# Nanobody variants against a bacterial helix-hairpin-helix protein

A phenylalanine sits in a loop between helices of our target, a bacterial helix-hairpin-helix domain-containing protein. Hydrophobic side chains and several acidic residues make up much of the surrounding site.

Target sequence: MPFNEQERSALLALKGVGPTVIKRFEEVGIESFEDLAGFDANTIAERVASMLHSNCWKNSPQAKAAITAAITRAKQG

Starting nanobody (VHH): QLQLVESGGGLVQAGGSMRLSCAASRNPPIASWGWHRQAPGKQRELVAKIGDRSSRYADSVKGRFTISRDNTKNTVYLQMNSLKVEDTAVYYCAALSISLLIRYWGQGTQVTVSS

The predicted pose of the binder on its target:
């Protein structure tokens, strides 16, 4: 399990960040708060869209807000 | 076209030790390195991961395995102690690039632990 229990719980507490968003992070190689804090939201959104072969999720305001919230939380430690 | 080359695998008796190495062919900035493994009939799983400031381990290997990196050699290592038969798997190294968020994989090296 890439994100540890504490990290997963912290992410799941964020509005719009559920198991699917966390899975998408893990699938593109983001597996810790240290990883997550090292990339901007646009880079993450583009890589997830490339993985999914679809722009639908990345273009939604909800996805952009979720990614931004996750990065902000990761930077807090 | 980053190439990752694993080495150090092989046959070892239970209770023994082994060190895996993985070197990158070029020097792009690497955000984090990981070791994954895949046993027969199972899904690939993360074993250990190392970034700039932290490392982490699967529960099944905590206290037995140590991941380390040498940025001057673009190399990551996995020291495996107190090996168990259930550690038998193909071990793959992975590198996550800083700017591109692209994960590169090695070809894998077989580790076989005999009882």
């Amino acid at each position: 399990m890439p994100f540890n229990e504490q990290e997963r719980s912290a992410l799941l507490a964020l509005k719009g960040v559920g198991p699917t968003v966390i899975k998408r992070f893990e699938e593109v190689g983001i597996e810790s708060f240290e990883d997550l804090a090292g990339f901007d939201a646009n880079t993450i959104a583009e890589r997830v869209a490339s993985m999914l072969h679809s722009n639908c999720w990345k273009n939604s305001p909800q996805a952009k807000a979720a990614i931004t919230a996750a990065i902000t939380r990761a930077k807090q430690g | 076209q980053l190439q990752l080359v694993e080495s150090g695998g092989g046959l070892v008796q239970a209770g023994g030790s082994m060190r895996l190495s993985c070197a990158a062919s070029r020097n792009p900035p690497i955000a984090s390195w990981g070791w994954h493994r895949q046993a027969p009939g199972k899904q690939r799983e993360l074993v250990a991961k190392i970034g700039d400031r932290s490392s982490r381990y699967a529960d099944s290997v905590k206290g037995r395995f140590t991941i380390s990196r040498d940025n001057t050699k673009n190399t990551v290592y996995l020291q495996m102690n107190s090996l168990k038969v259930e550690d038998t798997a193909v071990y793959y190294c992975a590198a996550l690039s800083i700017s591109l968020l692209i994960r590169y994989w090695g070809q894998g090296t077989q580790v076989t632990v005999s009882s």

All structures and binding changes described here are computed, and none has been checked by experiment. Residues are numbered sequentially along each chain, not by an antibody scheme.

At the start, Leu96 and Leu101 in the binder's CDR3 loop rest against that phenylalanine, target Phe39, while CDR2 meets target Glu7, Glu31, Glu34 and Asp35. Each mutant makes one replacement in the parent, meaning the best binder design so far.

## 1. p.Leu101Phe

With p.Leu101Phe in CDR3, the mutant far outperforms the parent in silico. Leucine lies against target Val28, Ile30, Phe39, Ile44 and Arg47. Phenylalanine keeps these neighbours and adds Thr43, although a backbone hydrogen bond to Arg47 goes. The larger ring probably fills this mostly hydrophobic patch better.

The pose also shifts. Binder Lys49 leaves target Glu31 for target Ser32 and Glu34, while binder Ser32 settles against Glu34 and binder Asp52 loses a backbone hydrogen bond to it. Phe101 is carried forward.

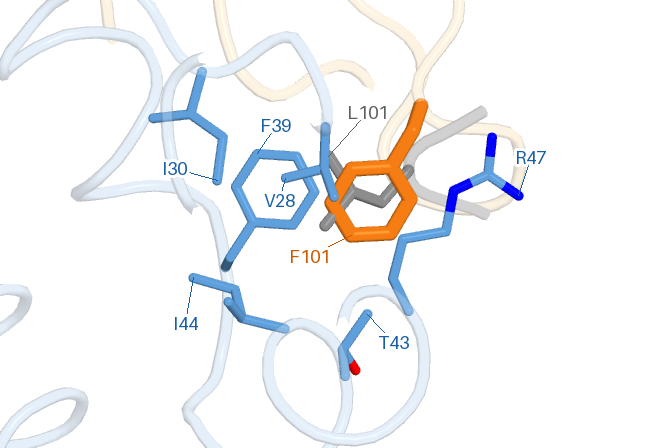
The p.Leu101Phe replacement, with the old side chain gray, the new one orange, and target Val28, Ile30, Phe39, Thr43, Ile44 and Arg47 blue. Dashes in these pictures mark polar contacts in a single prediction; the text counts only contacts that most of the models share.

## 2. p.Arg56Asn

The CDR2 replacement p.Arg56Asn is predicted to be strongly deleterious. Arginine forms salt bridges with target Glu7 and Glu34, whereas the shorter, neutral asparagine only grazes Asn4 and Glu34. Losing both charge pairs is the likely cost, and Arg56 stays.

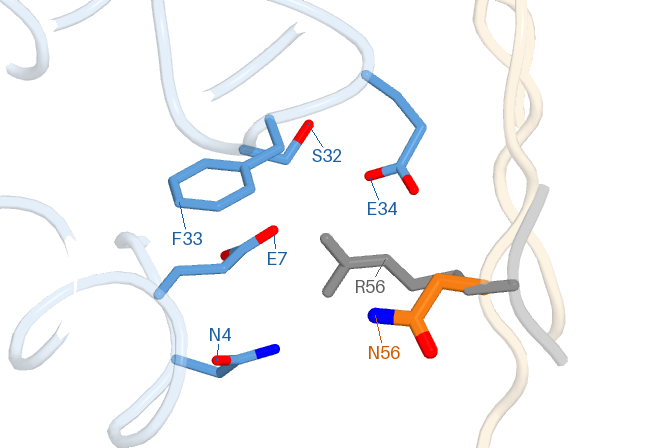
The p.Arg56Asn replacement beside target Asn4, Glu7 and Glu34.

## 3. p.Arg53Tyr

Predicted binding is improved by p.Arg53Tyr. In the parent's pose, this CDR2 arginine has no stable partner, but tyrosine rests against target Ala37 and Lys75. An aromatic ring can cover both a methyl group and the hydrocarbon stem of a lysine, which may explain the gain. This mutant becomes the parent.

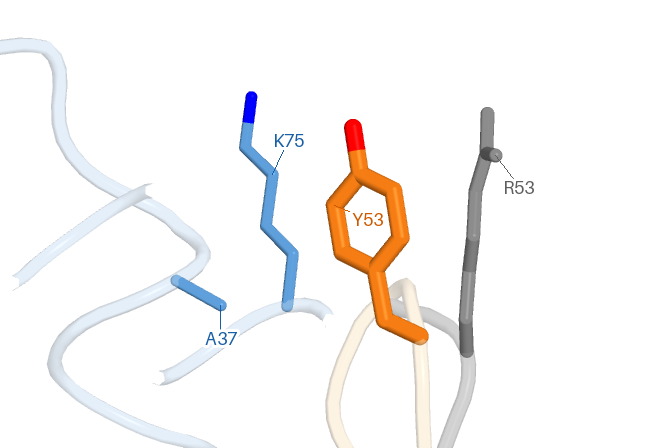
The p.Arg53Tyr replacement with target Ala37 and Lys75.

## 4. p.Tyr53Gln

The p.Tyr53Gln mutant underperforms in silico. Glutamine gives up the packing against target Ala37 and Lys75 and finds nothing lasting in exchange. A flexible, polar side chain seems a poor substitute for the ring, which is retained.

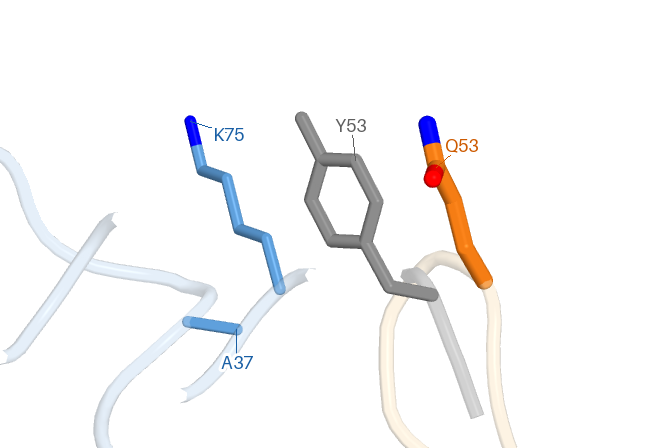
Target Ala37 and Lys75 beside p.Tyr53Gln.

## 5. p.Ile98Arg

In CDR3, p.Ile98Arg is predicted to be severely damaging. Isoleucine sits against target Phe39, but with arginine the binder cannot be placed reliably. A long, charged group plausibly disrupts this nonpolar contact, though there is no dependable structure to show how. Ile98 stays.

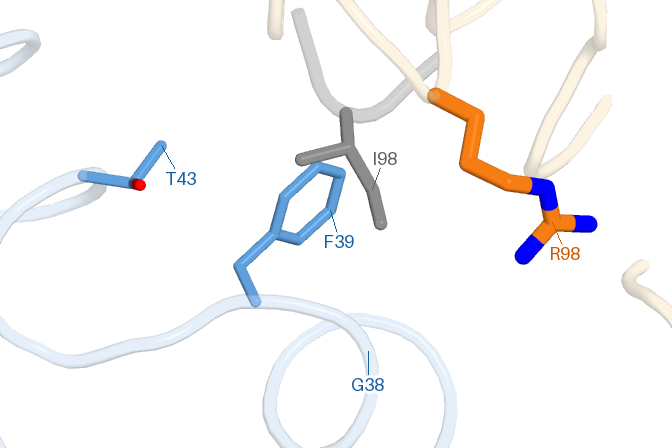
The p.Ile98Arg replacement near target Gly38, Phe39 and Thr43.

## 6. p.Ser54Thr

Predicted binding is essentially unchanged by p.Ser54Thr. This CDR2 serine brushes target Glu34 and Gly77, and threonine, with its extra methyl group, lies more firmly against Gly77. Contact with the very end of the target chain appears to add little, and the parent keeps serine.

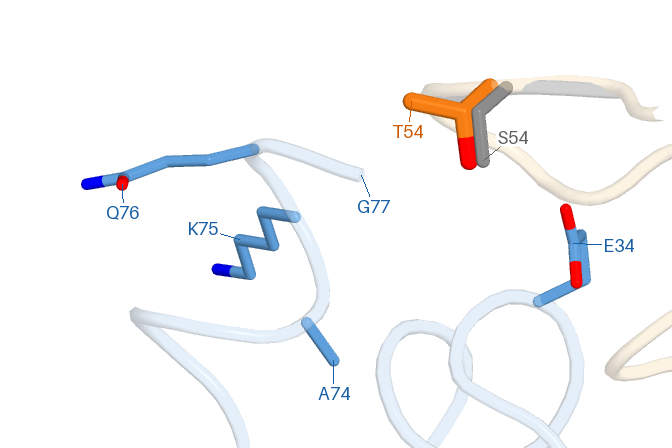
The p.Ser54Thr replacement with target Glu34 and Ala74 through Gly77.

## 7. p.Gly51Val

Predicted binding is sharply reduced by p.Gly51Val, which is discarded. The CDR2 glycine only just reaches target Glu34, and the valine mutant yields no trustworthy pose. Glycine fits tight spaces and allows unusual backbone angles, so it can matter even where it makes little contact.

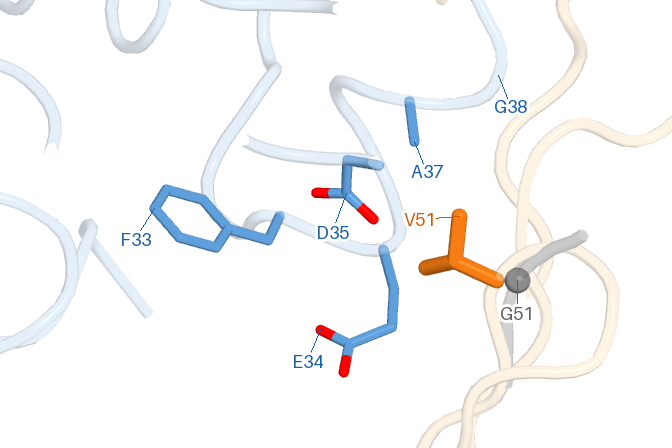
The p.Gly51Val mutant laid onto the parent's pose, beside target Phe33, Glu34, Asp35, Ala37 and Gly38.

## 8. p.Arg56Lys

The replacement p.Arg56Lys is predicted to be neutral. Lysine preserves the salt bridges to target Glu7 and Glu34. Nearby, binder Lys49 gains packing against target Ser32, and binder Ser54 a hydrogen bond to Glu34. Set beside the asparagine mutant, this suggests that a positive charge on a long side chain is what counts. The parent keeps arginine.

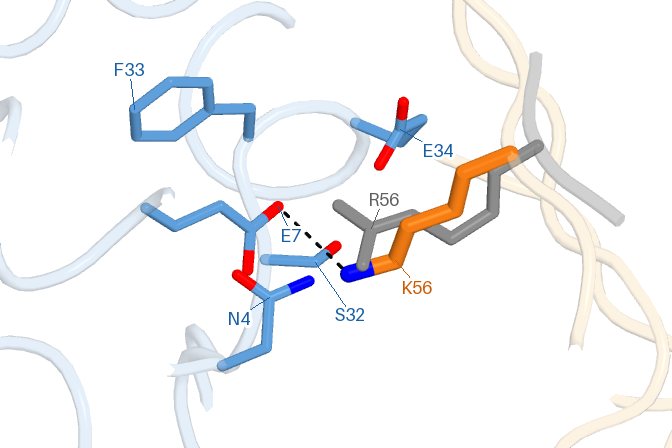
Target Asn4, Glu7 and Glu34 around p.Arg56Lys.

## 9. p.Phe101Leu

Restoring the starting residue with p.Phe101Leu is predicted to be deleterious. Leucine still meets target Val28, Phe39 and Arg47 and picks up Gly29, but it loses Ile30, Thr43 and Ile44. The ring's broader coverage seems to matter with binder Tyr53 present too, so Phe101 remains.

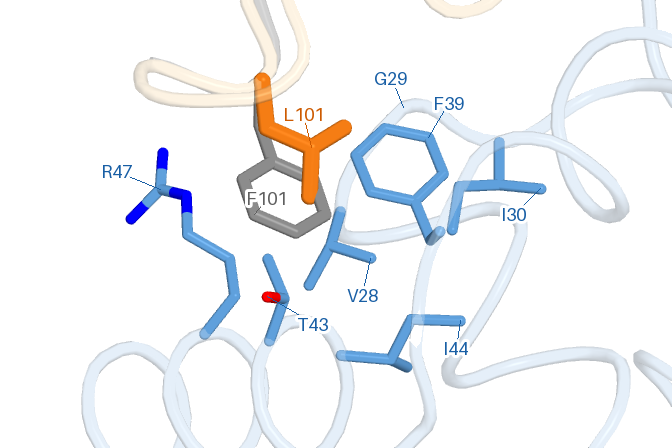
The p.Phe101Leu replacement among target Val28, Gly29, Ile30, Phe39, Thr43, Ile44 and Arg47.

## 10. p.Ile50Val

In CDR2, p.Ile50Val is predicted to be tolerated, with no clear gain or loss. Both side chains make only glancing contact with target Glu34, so trimming one carbon changes little at the interface. The parent is kept.

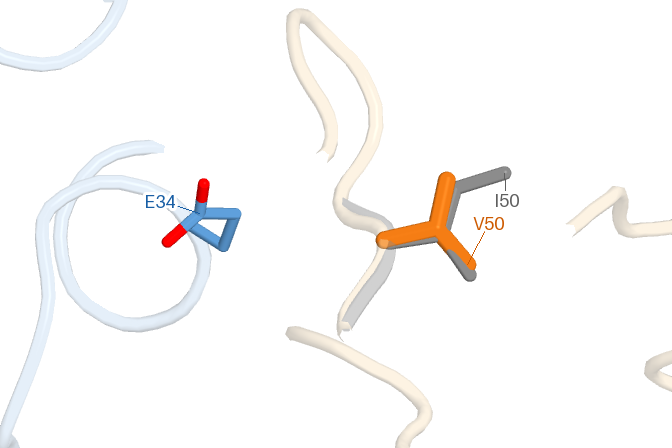
The p.Ile50Val replacement with target Glu34.

## 11. p.Phe101Glu

The p.Phe101Glu mutant underperforms by a wide margin in silico and is dropped. Of the whole patch that phenylalanine covers, glutamate manages only a faint contact with target Arg47. That nearby positive charge yields no salt bridge, and a carboxylate is probably too costly to bury among target Val28, Ile30, Phe39 and Ile44.

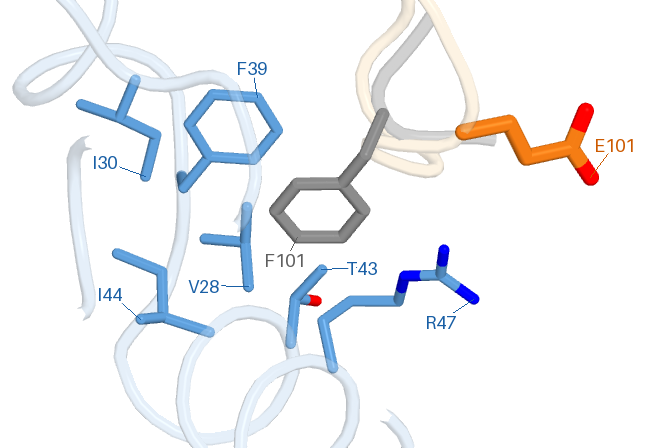
Target Val28, Ile30, Phe39, Thr43, Ile44 and Arg47 around p.Phe101Glu.

## 12. p.Ser55Phe

With p.Ser55Phe, predicted binding is about unchanged. Serine and phenylalanine alike merely skim target Glu34 from this CDR2 position. A large ring presumably helps only where it has a surface to lie on, and Ser55 stays.

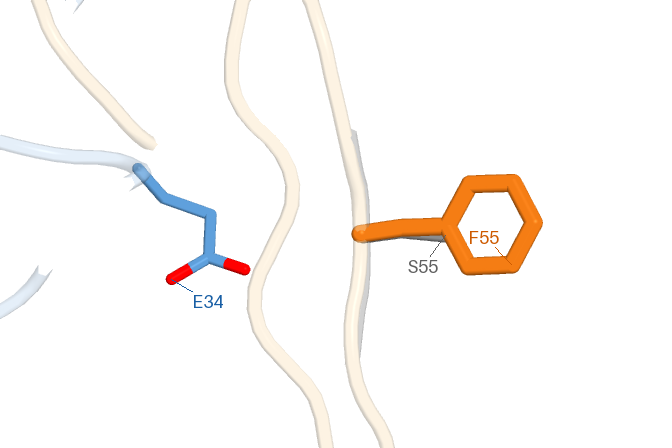
The p.Ser55Phe replacement near target Glu34.

## 13. p.Ile98Gln

Predicted binding is reduced by p.Ile98Gln. Glutamine keeps the contact with target Phe39, leans on Gly38 and forms a hydrogen bond to the Gly38 backbone, so the contacts alone do not explain the loss. Perhaps the new bond fails to repay the cost of stripping water from the amide. Isoleucine is retained.

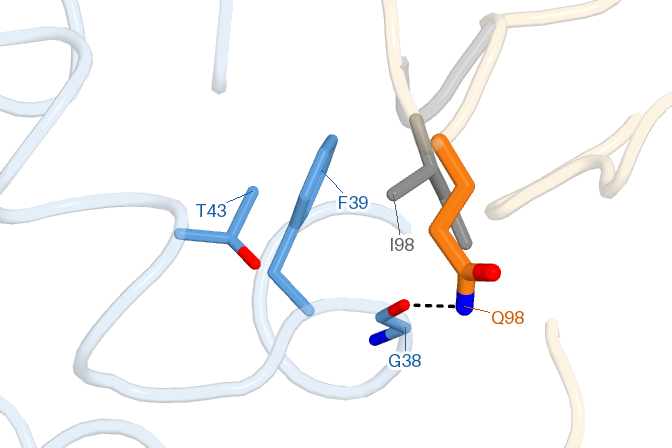
Target Gly38, Phe39 and Thr43 beside p.Ile98Gln.

## 14. p.Gly51Leu

The replacement p.Gly51Leu is predicted to be highly deleterious. Whereas glycine lies lightly against target Glu34, leucine meets Ile30, Phe39 and Arg47 in a different pose. These new contacts probably signal that the parent's arrangement cannot accommodate leucine, and the mutant is set aside.

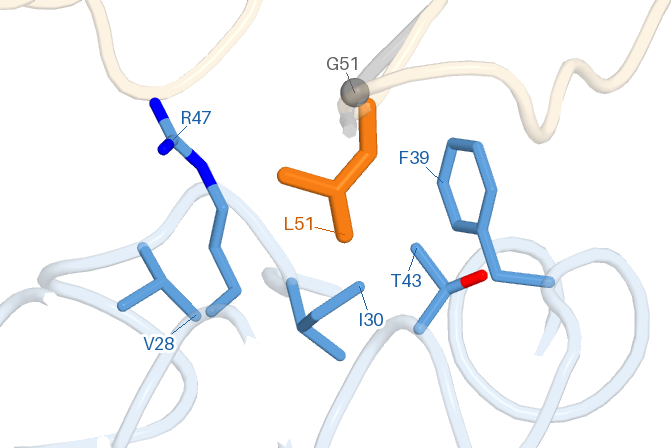
The p.Gly51Leu replacement, with the parent laid onto the new pose, near target Ile30, Phe39 and Arg47.

## 15. p.Gly51Lys

In silico, p.Gly51Lys greatly underperforms the parent. A positive charge might look attractive where glycine borders target Glu34, yet no reliable complex emerges. Space or backbone shape probably outweighs charge here, and glycine remains.

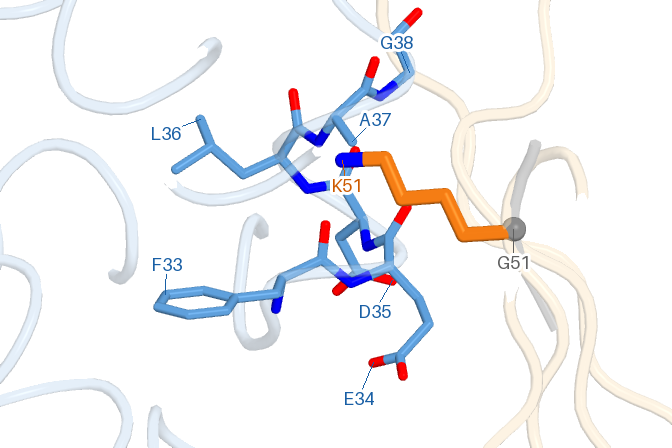
The p.Gly51Lys mutant laid onto the parent's pose, beside target Phe33 through Gly38.

## 16. p.Tyr53Leu

The replacement p.Tyr53Leu is predicted to be damaging. Leucine holds on to target Lys75 but misses Ala37. Together with the glutamine result, this suggests that spanning both residues takes something as broad as the tyrosine ring, which the parent keeps.

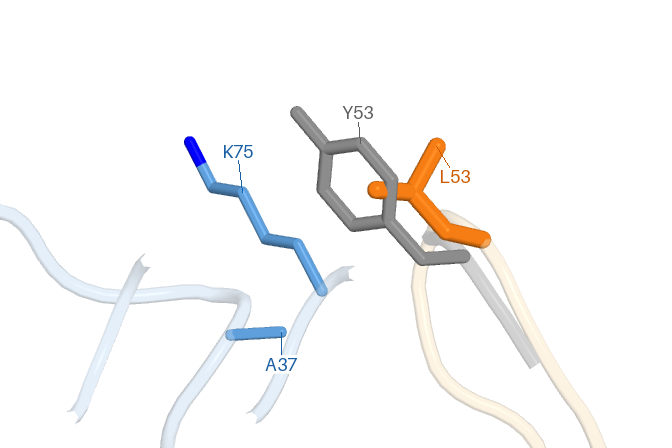
The p.Tyr53Leu replacement with target Ala37 and Lys75.

## 17. p.Leu100Thr

In CDR3, p.Leu100Thr is predicted to be beneficial, and the mutant becomes the parent. Both residues scarcely reach target Arg47, so the contacts offer no explanation. A smaller, more polar residue may simply suit this part of the loop.

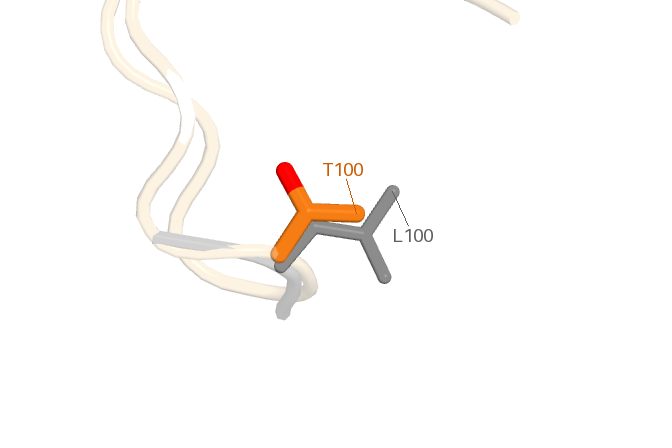
The p.Leu100Thr replacement, with no target residue close enough to draw.

## 18. p.Lys49Tyr

With p.Lys49Tyr, predicted binding is reduced. This CDR2 lysine forms a salt bridge with target Asp35, donates a hydrogen bond to target Ser32 and lies along Glu34. Tyrosine rests on target Ser32 and Glu34 but makes neither polar link, which is the likely cost. Binder Ser54 also gains a hydrogen bond to Glu34, while binder Arg56 loses its packing there. Lys49 stays.

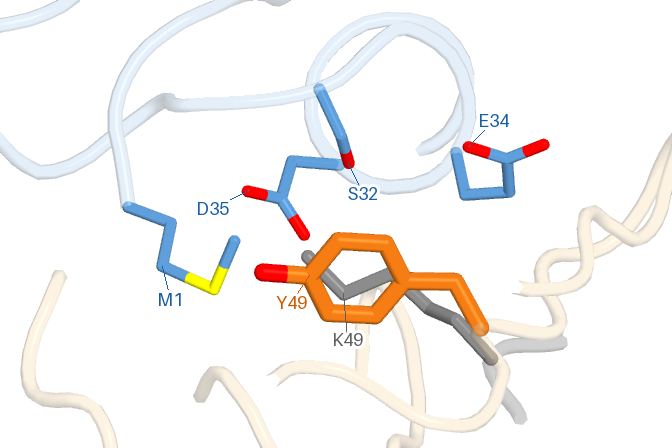
The p.Lys49Tyr replacement with target Met1, Ser32, Glu34 and Asp35.

## 19. p.Gly51Ala

The replacement p.Gly51Ala is predicted to be strongly damaging and is not kept. Alanine presses against target Glu34, which glycine only brushes, and binder Tyr53 loses contact with target Ala37. Even a methyl group seems enough to disturb how CDR2 sits, consistent with the valine, leucine and lysine results.

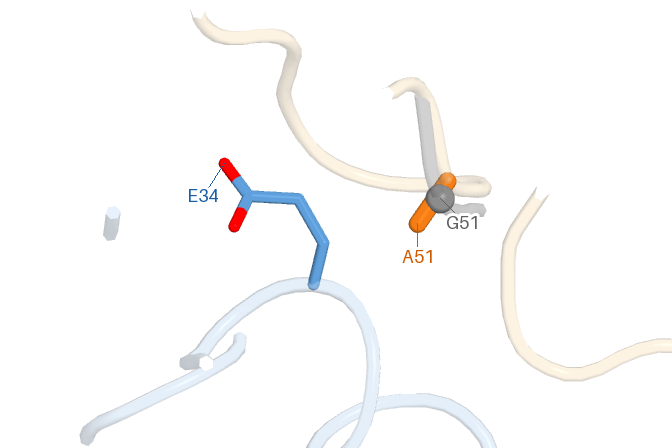
Target Glu34 beside p.Gly51Ala.

## What this target wants from a binder

The best design of the series is p.Arg53Tyr/p.Leu100Thr/p.Leu101Phe, which far outperforms the starting nanobody in silico and has a confidently predicted interface.

Final sequence: QLQLVESGGGLVQAGGSMRLSCAASRNPPIASWGWHRQAPGKQRELVAKIGDYSSRYADSVKGRFTISRDNTKNTVYLQMNSLKVEDTAVYYCAALSISTFIRYWGQGTQVTVSS

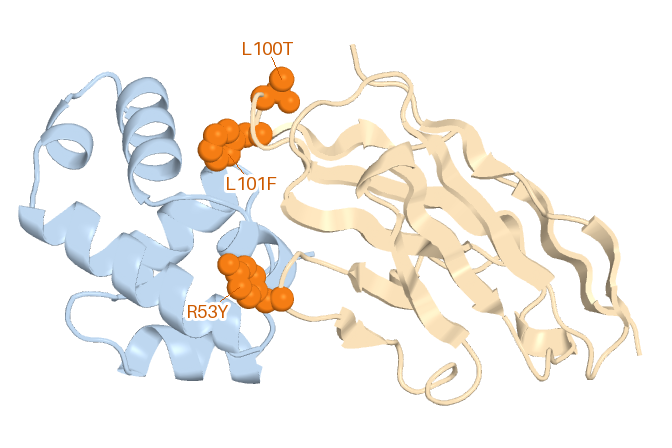
The whole final complex, with the target pale blue, the binder pale orange and the side chains that differ from the start as orange spheres.

Around target Phe39, the predictions favor nonpolar packing: phenylalanine at binder position 101 and isoleucine at 98, accompanied by the untested Ala31 and Leu96. They also favor tyrosine at binder position 53, across target Ala37 and Lys75, and, for unclear reasons, threonine over leucine at 100.

Against the acidic residues, they favor long, positive side chains. Binder Lys49 pairs with target Asp35, and arginine or lysine at binder position 56 pairs with target Glu7 and Glu34. Binder Arg103, also untested, bridges to target Glu31 and Asp35.

Binder positions 50, 54 and 55 accept the replacements tried without predicted benefit. The predictions argue against charged or polar residues at 98, a smaller or acidic residue at 101, losing the ring at 53, and removing the charge at 49 or 56. At position 51, they strongly favor glycine over every side chain tried.